# Side-chain changes in a minibinder for a rhodanese-like domain

The target is a rhodanese-like domain-containing protein from Angelakisella massiliensis, and the sequence used may represent just one domain of it.

Target sequence: MEHKSFQGMILVDVRSQEEYEAGALPGSIRLDCFDIQEDTVRLLLPDRNAPIGVFCHTGSRSAPAVLRLRQLGYTQVTDLGGLPLPGAEEEEENGGMDKSSPME

Starting binder, 82 residues: MSKFYERIRENMQFFIDVNAERAKAIKDKEEGKRLMLELRDFLLDFFRRNRKNPEFSPEEQELLKKEMDELIDKVLAEIEAQ

Modelled complex:
Amino acid sequence: MEHKSFQGMILVDVRSQEEYEAGALPGSIRLDCFDIQEDTVRLLLPDRNAPIGVFCHTGSRSAPAVLRLRQLGYTQVTDLGGLPLPGAEEEEENGGMDKSSPME
Amino acid sequence: MSKFYERIRENMQFFIDVNAERAKAIKDKEEGKRLMLELRDFLLDFFRRNRKNPEFSPEEQELLKKEMDELIDKVLAEIEAQ
Repeated sequence: MEHKSFQGMILVDVRSQEEYEAGALPGSIRLDCFDIQEDTVRLLLPDRNAPIGVFCHTGSRSAPAVLRLRQLGYTQVTDLGGLPLPGAEEEEENGGMDKSSPME
Repeated sequence: MSKFYERIRENMQFFIDVNAERAKAIKDKEEGKRLMLELRDFLLDFFRRNRKNPEFSPEEQELLKKEMDELIDKVLAEIEAQ
């Protein structure tokens, strides 16, 4: 039985460092979404044709990150969107519905 | 403006533009607004993490934060007007 896990796929985590340290997908590469520029990215992802999957917590960061990687010449980049990972907001702050006041 | 400021401003504006397109495509307006407000929280975290960064002056930070808030408010208004 051949293994079907992540053969040839590189998983790129564009969440914050705090989120990554709280629980990361094993084998994923963390890339700071504010540091997507040619020199940094080519060091971490030297093969422009490798299959790359990009993810974050809710998808709001992976979408622009994918577009930046494509602009840098990466040919097989997939937006995986948000993945439910350990350490994502889970505990008490579910009361975020009270956000109607910050119009100052 | 410093080169660091210009790079961060361009990046944050790009994040806002991409997510504005996504948020306006969501049929539920409140969900679209929620996506933009989550982005705002993410951008504010960047300022918190760079509070002591000597390449990013307090004046540049205040100016950029105000500009980003204004851009997000415009997108929220556009979603409401749909």

The target's site combines loop residues, including Cys33, Phe34 and Thr58 to Ser60, with a helical surface carrying Arg61, Ala63, Pro64, Leu67 and Arg68. The binder meets it with its first two helices. All structures and binding effects here are computed estimates, and none has been tested by experiment.

Each step makes substitutions in the binder and compares the variant with the reference, the best design up to that point.

## Step 1

Phenylalanine 14 to leucine alters a first-helix residue lying against target Pro64, Leu67 and Arg68. Leucine 43 to phenylalanine alters a second-helix contact with target Phe34. Predicted binding is reduced, and the variant has no reliable placement. Leucine may cover the helical surface less fully than a ring, though either change could be responsible.

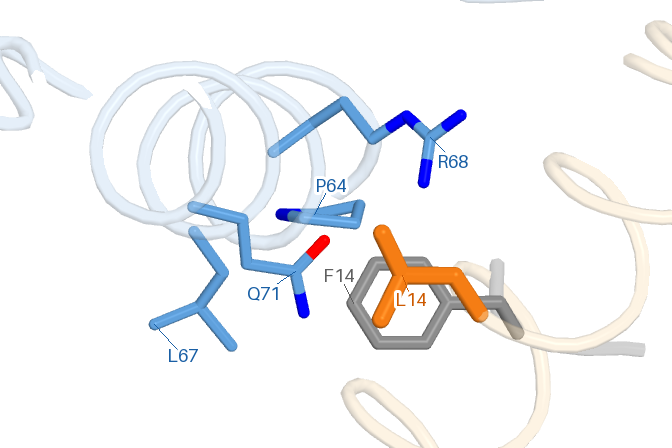
Phenylalanine 14 to leucine, with the old side chain gray, the new one orange, and target Pro64, Leu67, Arg68 and Gln71 blue. Each close-up shows one of several predicted models, with close polar atoms joined by dashes; the text follows the consensus of the predictions, so the two can differ.

## Step 2

Phenylalanine 15 to tryptophan enlarges a ring touching target Cys33, Arg61 and Pro64. Arginine 22 to tyrosine, also in the first helix, replaces a residue that hydrogen-bonds to the target's Gly59 backbone and touches its Ala63. The modelled association is far weaker than the reference's, with no dependable binding geometry. Crowding and loss of the hydrogen bond are both plausible causes.

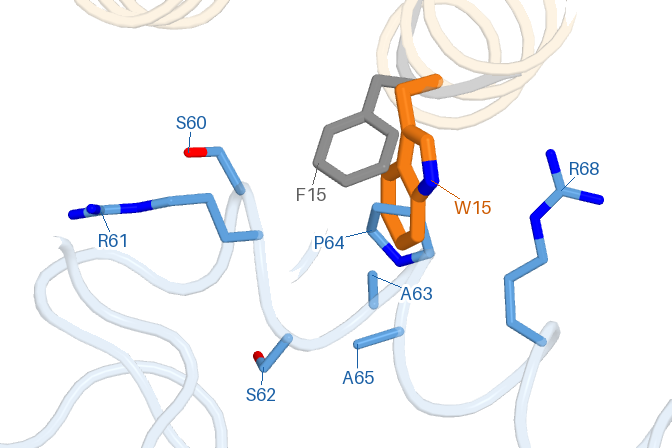
Phenylalanine 15 to tryptophan, laid onto the reference pose near target Ser60 to Ala65 and Arg68.

## Step 3

Arginine 22 to lysine shortens the donor to target Gly59, while aspartate 41 to glutamate changes a second-helix residue without stable target contacts. The pair makes predicted binding weaker. Lys22 only grazes target Gly59, Ser60 and Ala63, and Glu41 stays unengaged. The binder shifts, its Phe15 reaching target Phe34 and its Val18 leaving target Leu67. Positive charge alone seems unable to replace arginine's reach and hydrogen-bonding geometry.

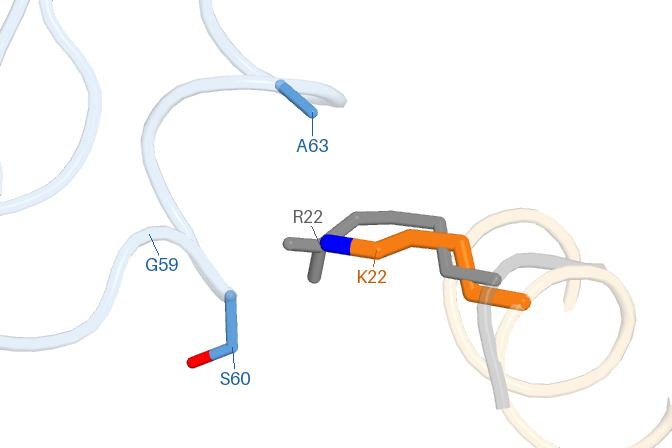
Arginine 22 to lysine beside target Gly59, Ser60 and Ala63.

## Step 4

Glutamate 10 to serine removes a first-helix salt bridge with target Arg68. Phenylalanine 14 to alanine and phenylalanine 15 to methionine replace the rings around target Pro64. The interface is predicted to be much less stable, and its arrangement is uncertain. Giving up a charge pair and so much nonpolar surface together may be too costly.

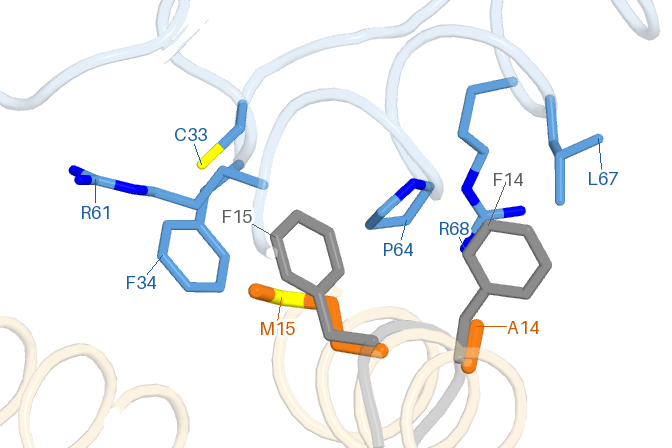
Phenylalanine 15 to methionine and phenylalanine 14 to alanine, laid onto the reference pose near target Cys33, Phe34, Arg61, Pro64, Leu67 and Arg68.

## Step 5

Methionine 12 to asparagine changes a contact with target Phe34, and valine 18 to threonine changes one with target Ala63, Pro64 and Leu67. The computed comparison strongly favors the reference, and the variant finds no convincing position. Both substitutions put polar groups where nonpolar surfaces met, probably shedding water without compensating hydrogen bonds.

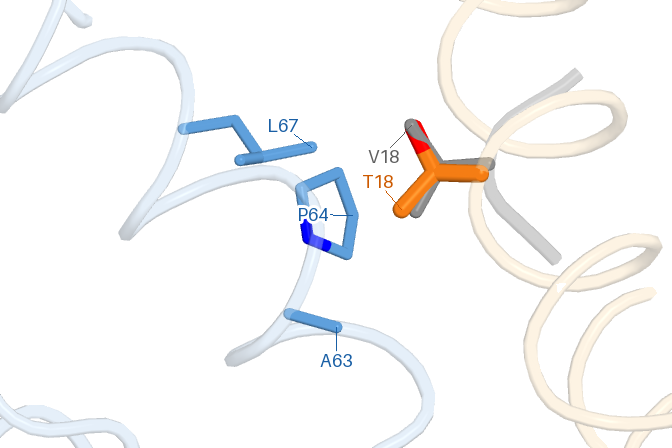
Valine 18 to threonine beside target Ala63, Pro64 and Leu67.

## Step 6

Glutamate 10 to leucine removes the charge facing target Arg68, and phenylalanine 14 to tyrosine adds a hydroxyl near target Leu67. Arginine 49 to glutamine neutralizes a second-helix residue paired with target Glu18 but also near target Arg30. Predicted binding falls sharply, leaving no trustworthy pose. The lost salt bridges may explain this, although the hydroxyl could contribute.

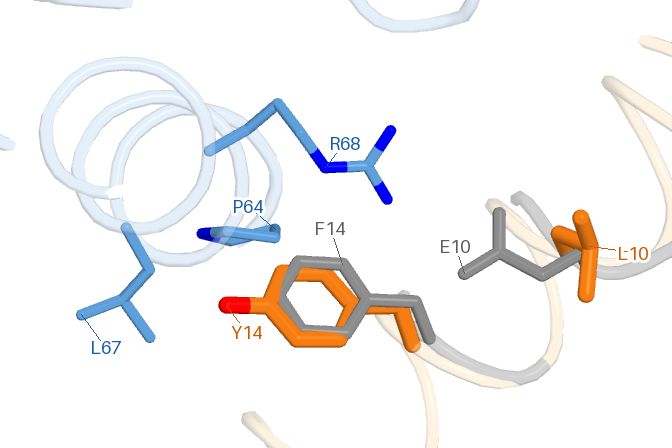
Phenylalanine 14 to tyrosine and glutamate 10 to leucine near target Pro64, Leu67 and Arg68.

## Step 7

Glutamate 10 to proline and arginine 49 to glutamate replace the partners of target Arg68 and Glu18, while phenylalanine 15 to tyrosine modifies the ring beside target Cys33, Arg61 and Pro64. The variant is expected to bind more weakly than the reference.

In a shifted pose, Tyr15 adds target Phe34 and hydrogen-bonds to the target backbone at Arg61 and Ala65. Glu49 bonds to the target backbone at Gln17 and Glu18, but sits near the latter's negative charge. Binder Arg7 pairs with target Asp35, while Pro10 scarcely reaches target Arg68. The gains apparently fail to offset the lost salt bridges, charge repulsion and possible helix strain from proline.

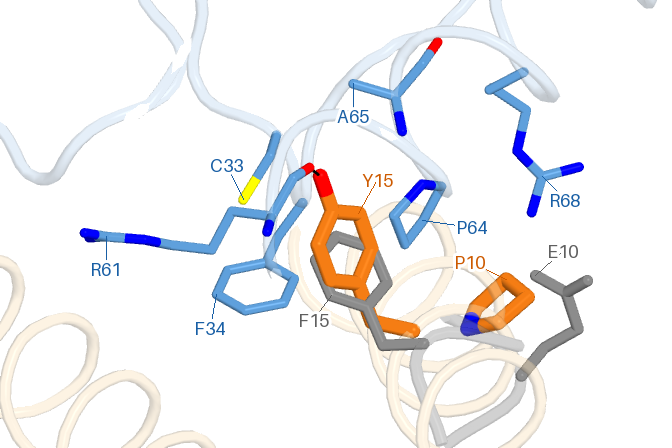
Phenylalanine 15 to tyrosine and glutamate 10 to proline near target Cys33, Phe34, Arg61, Pro64, Ala65 and Arg68.

## Step 8

Valine 18 to phenylalanine enlarges the residue facing target Ala63, Pro64 and Leu67. Arginine 40 to tyrosine changes a second-helix position with no lasting target contact. Together they weaken predicted binding, and no clear pose emerges. A ring may be too bulky for the space valine occupies.

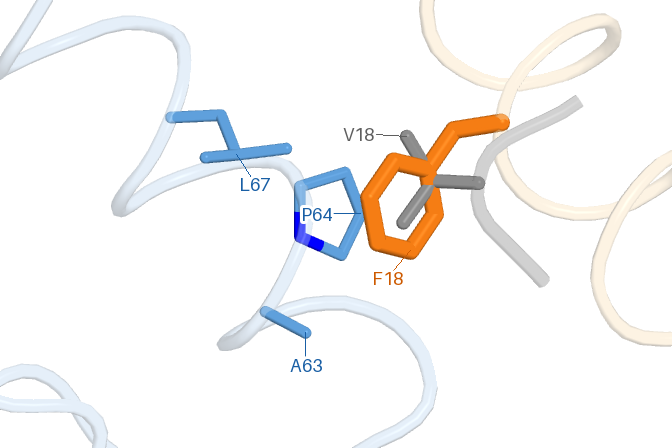
Valine 18 to phenylalanine beside target Ala63, Pro64 and Leu67.

## Step 9

Phenylalanine 15 to tryptophan, at the contact with target Cys33, Arg61 and Pro64, now accompanies arginine 22 to asparagine, at the bond to target Gly59. The modelled interface is far less stable and cannot be placed reliably. Asparagine may be too short to reach that backbone, but its effect is inseparable from tryptophan's bulk.

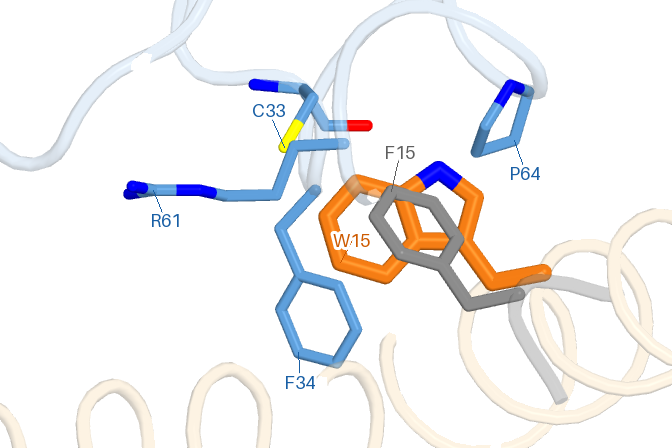
Phenylalanine 15 to tryptophan near target Cys33, Phe34, Arg61 and Pro64.

## Step 10

Valine 18 to leucine and arginine 22 to phenylalanine alter neighboring helical turns that both touch target Ala63. The reference holds a large predicted advantage, and the variant's placement is unresolved. Phenylalanine's side chain cannot hydrogen-bond to target Gly59, and leucine may fit less well than the compact valine.

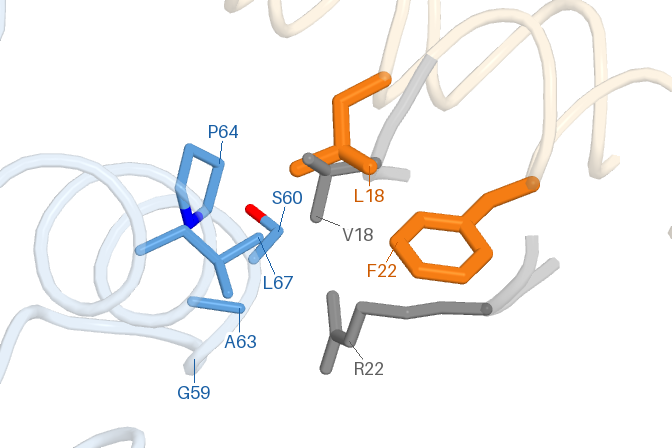
Valine 18 to leucine and arginine 22 to phenylalanine near target Gly59, Ser60, Ala63, Pro64 and Leu67.

## Step 11

Glutamate 10 to leucine, at the salt bridge with target Arg68, is combined with leucine 43 to phenylalanine, beside target Phe34. Predicted binding is reduced. Leu10 makes no persistent contact, and Phe43 still meets target Phe34, although binder Met12 loses it. The missing salt bridge is a likely contributor.

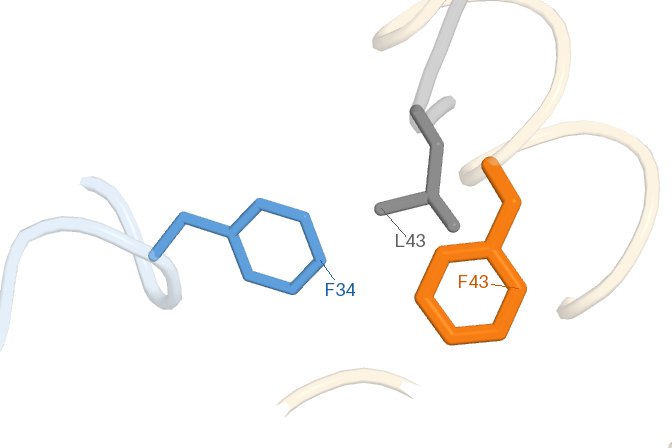
Leucine 43 to phenylalanine beside target Phe34.

## Step 12

Phenylalanine 15 to leucine and valine 18 to alanine shrink residues that share target Pro64. The modelled association is much weaker than the reference's, with no credible pose. The smaller pair may leave gaps along the target's helix.

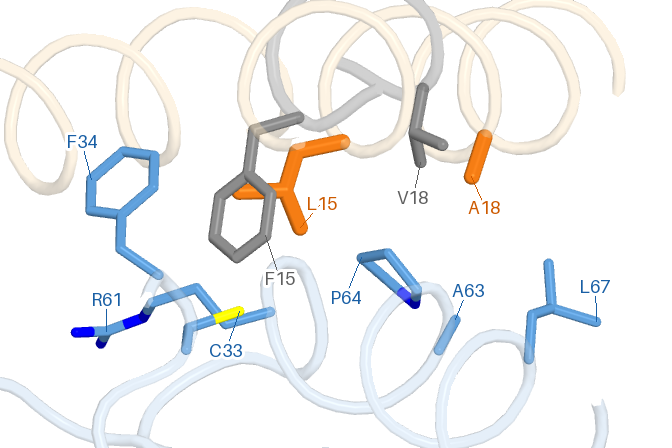
Phenylalanine 15 to leucine and valine 18 to alanine near target Cys33, Phe34, Arg61, Ala63, Pro64 and Leu67.

## Step 13

Phenylalanine 15 to methionine replaces the ring against target Cys33, Arg61 and Pro64. Aspartate 69 to valine changes a third-helix residue that does not engage the target. The pair makes predicted binding stronger, and both substitutions enter the reference.

Met15 touches target Cys33, Phe34 and Pro64, and binder Phe42 gains target Ser16. Flexible methionine may fit well between loop and helix, which suggests that its companions caused the loss in step 4. Val69 makes no steady contact but could contribute indirectly.

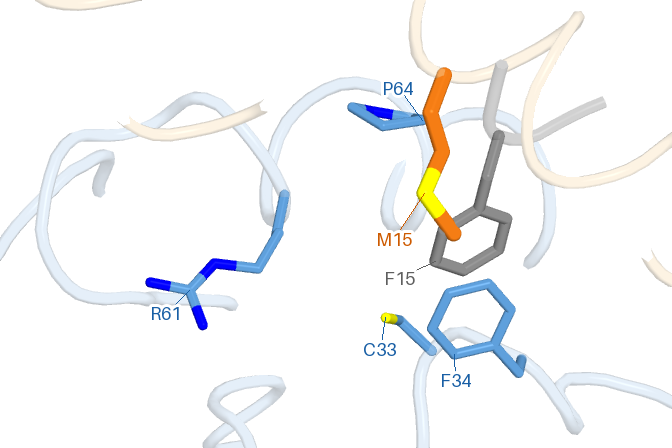
Phenylalanine 15 to methionine near target Cys33, Phe34, Arg61 and Pro64.

## Step 14

In the second helix, glutamate 38 to aspartate shortens a residue that hydrogen-bonds to target Thr58 and Ser60 and pairs with target Arg61. Phenylalanine 42 to lysine replaces a ring touching target Ser16, Cys33, Phe34 and Arg61. The interface is predicted to be more stable, so this variant becomes the reference.

Asp38 keeps the hydrogen bonds but loses the salt bridge, and Lys42 touches target Phe34 and Arg61 despite the latter's like charge. These contacts do not explain the gain. Changes elsewhere might: binder Ile8 reaches target Asp35, Asn11 hydrogen-bonds to target Arg68, and Met15 meets target Arg61.

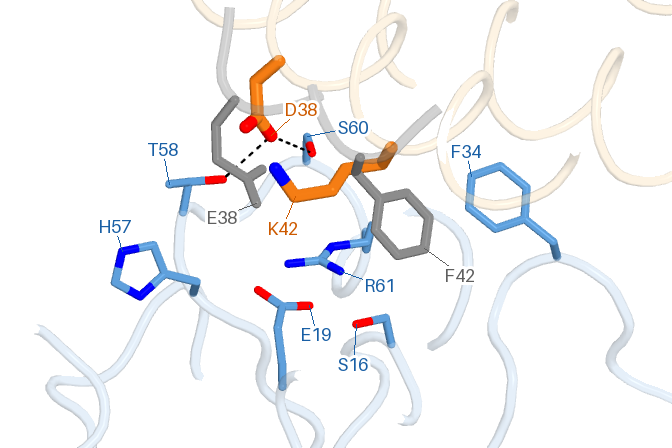
Phenylalanine 42 to lysine and glutamate 38 to aspartate near target Ser16, Phe34, Thr58, Ser60 and Arg61.

## Step 15

Phenylalanine 4 to methionine changes a marginal contact with target Asp35. Phenylalanine 14 to leucine and arginine 22 to phenylalanine replace the ring on the target's helix and the donor to its Gly59. The prediction heavily favors the reference and gives no dependable pose. As in earlier steps, disturbing positions 14 and 22 seems costly.

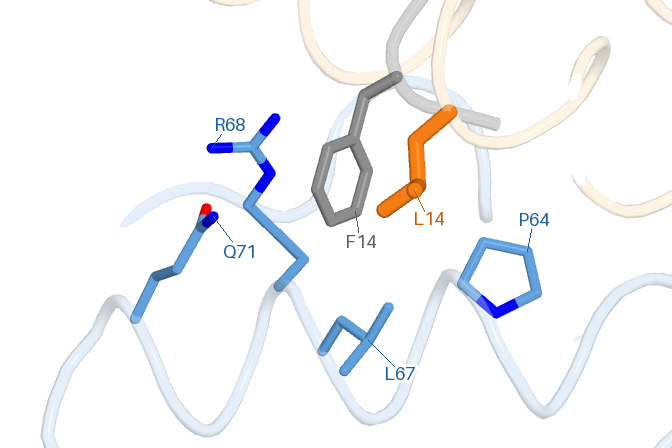
Phenylalanine 14 to leucine beside target Pro64, Leu67, Arg68 and Gln71.

## Step 16

Arginine 40 to lysine changes an unengaged position, lysine 42 to threonine removes a positive charge beside target Arg61, and leucine 43 to phenylalanine enlarges a contact with target Phe34. Predicted binding improves, and all three are carried forward.

Thr42 still touches target Phe34 and Arg61, and Phe43 meets target Phe34, although binder Ile8 and Asn11 lose contacts. Relief of charge repulsion is a plausible reason. Phe43 also appears in the weaker variants of steps 1 and 11, so its own effect remains unclear.

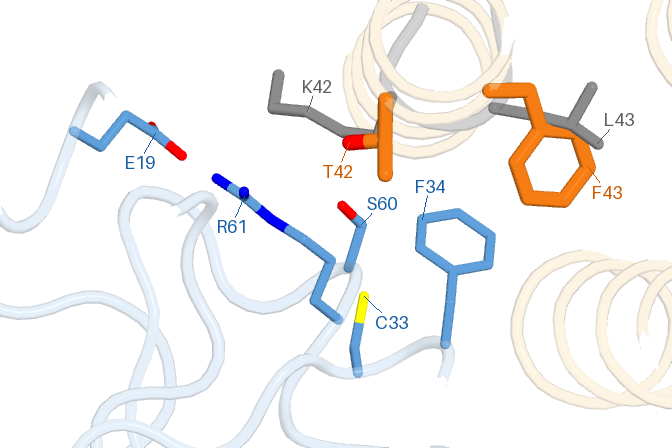
Lysine 42 to threonine and leucine 43 to phenylalanine near target Cys33, Phe34, Ser60 and Arg61.

## Step 17

Glutamate 21 to threonine, in the first helix, and lysine 65 to arginine, in the third, change residues without steady target contacts. The variant is expected to bind about as strongly as the reference, which is retained. Neither new residue engages the target, consistent with the tie, although binder Arg48 loses its salt bridge with target Glu18.

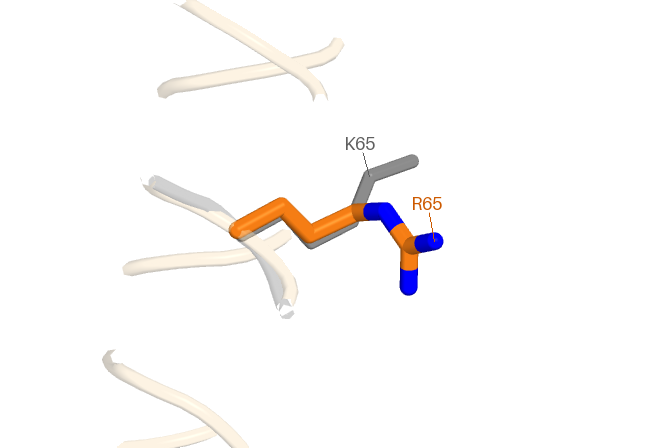
Lysine 65 to arginine, with no target residue close enough to be drawn.

## The resulting design

The best design overall is that of step 16, carrying Met15, Asp38, Lys40, Thr42, Phe43 and Val69. Its interface is modelled with confidence, and its predicted binding is far better than the starting binder's.

Final sequence: MSKFYERIRENMQFMIDVNAERAKAIKDKEEGKRLMLDLKDTFLDFFRRNRKNPEFSPEEQELLKKEMVELIDKVLAEIEAQ

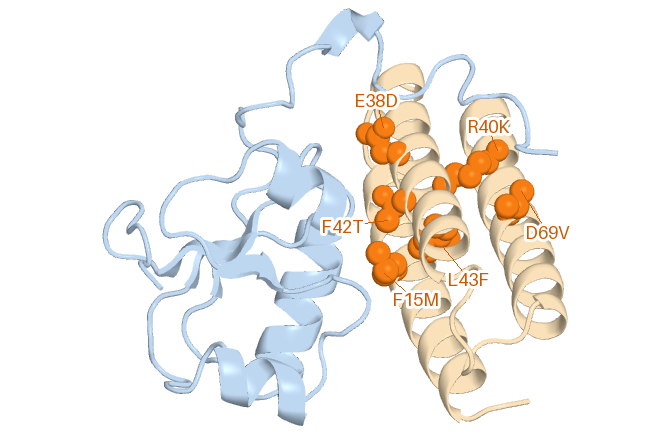
The final complex, with the target pale blue, the binder pale orange, and side chains that differ from the start as orange spheres.

## What the predictions favor

Because substitutions always come in groups, preferences at single positions are inferences. Along the target's Ala63, Pro64 and Leu67, the predictions favor close nonpolar packing from a phenylalanine at binder position 14 and a compact valine at 18. Flexible Met15 spans target Pro64 and Phe34, and the latter is further enclosed by binder Met12, Thr42, Phe43 and Phe46.

Polar contacts frame this center. Binder Arg22 and Asn19 hydrogen-bond to the target backbone at Gly59 and Ser60, while Asp38 bonds to target Thr58 and pairs with target Lys99. Binder Glu10 complements target Arg68, Arg7 complements target Asp35, and Arg48 and Arg49 complement target Glu18.

The predictions argue against replacing Phe14, Arg22 or Glu10, against tryptophan at 15, and against changing the size or polarity of Val18. At position 42, beside target Arg61, a small neutral side chain appears preferable to a positive one.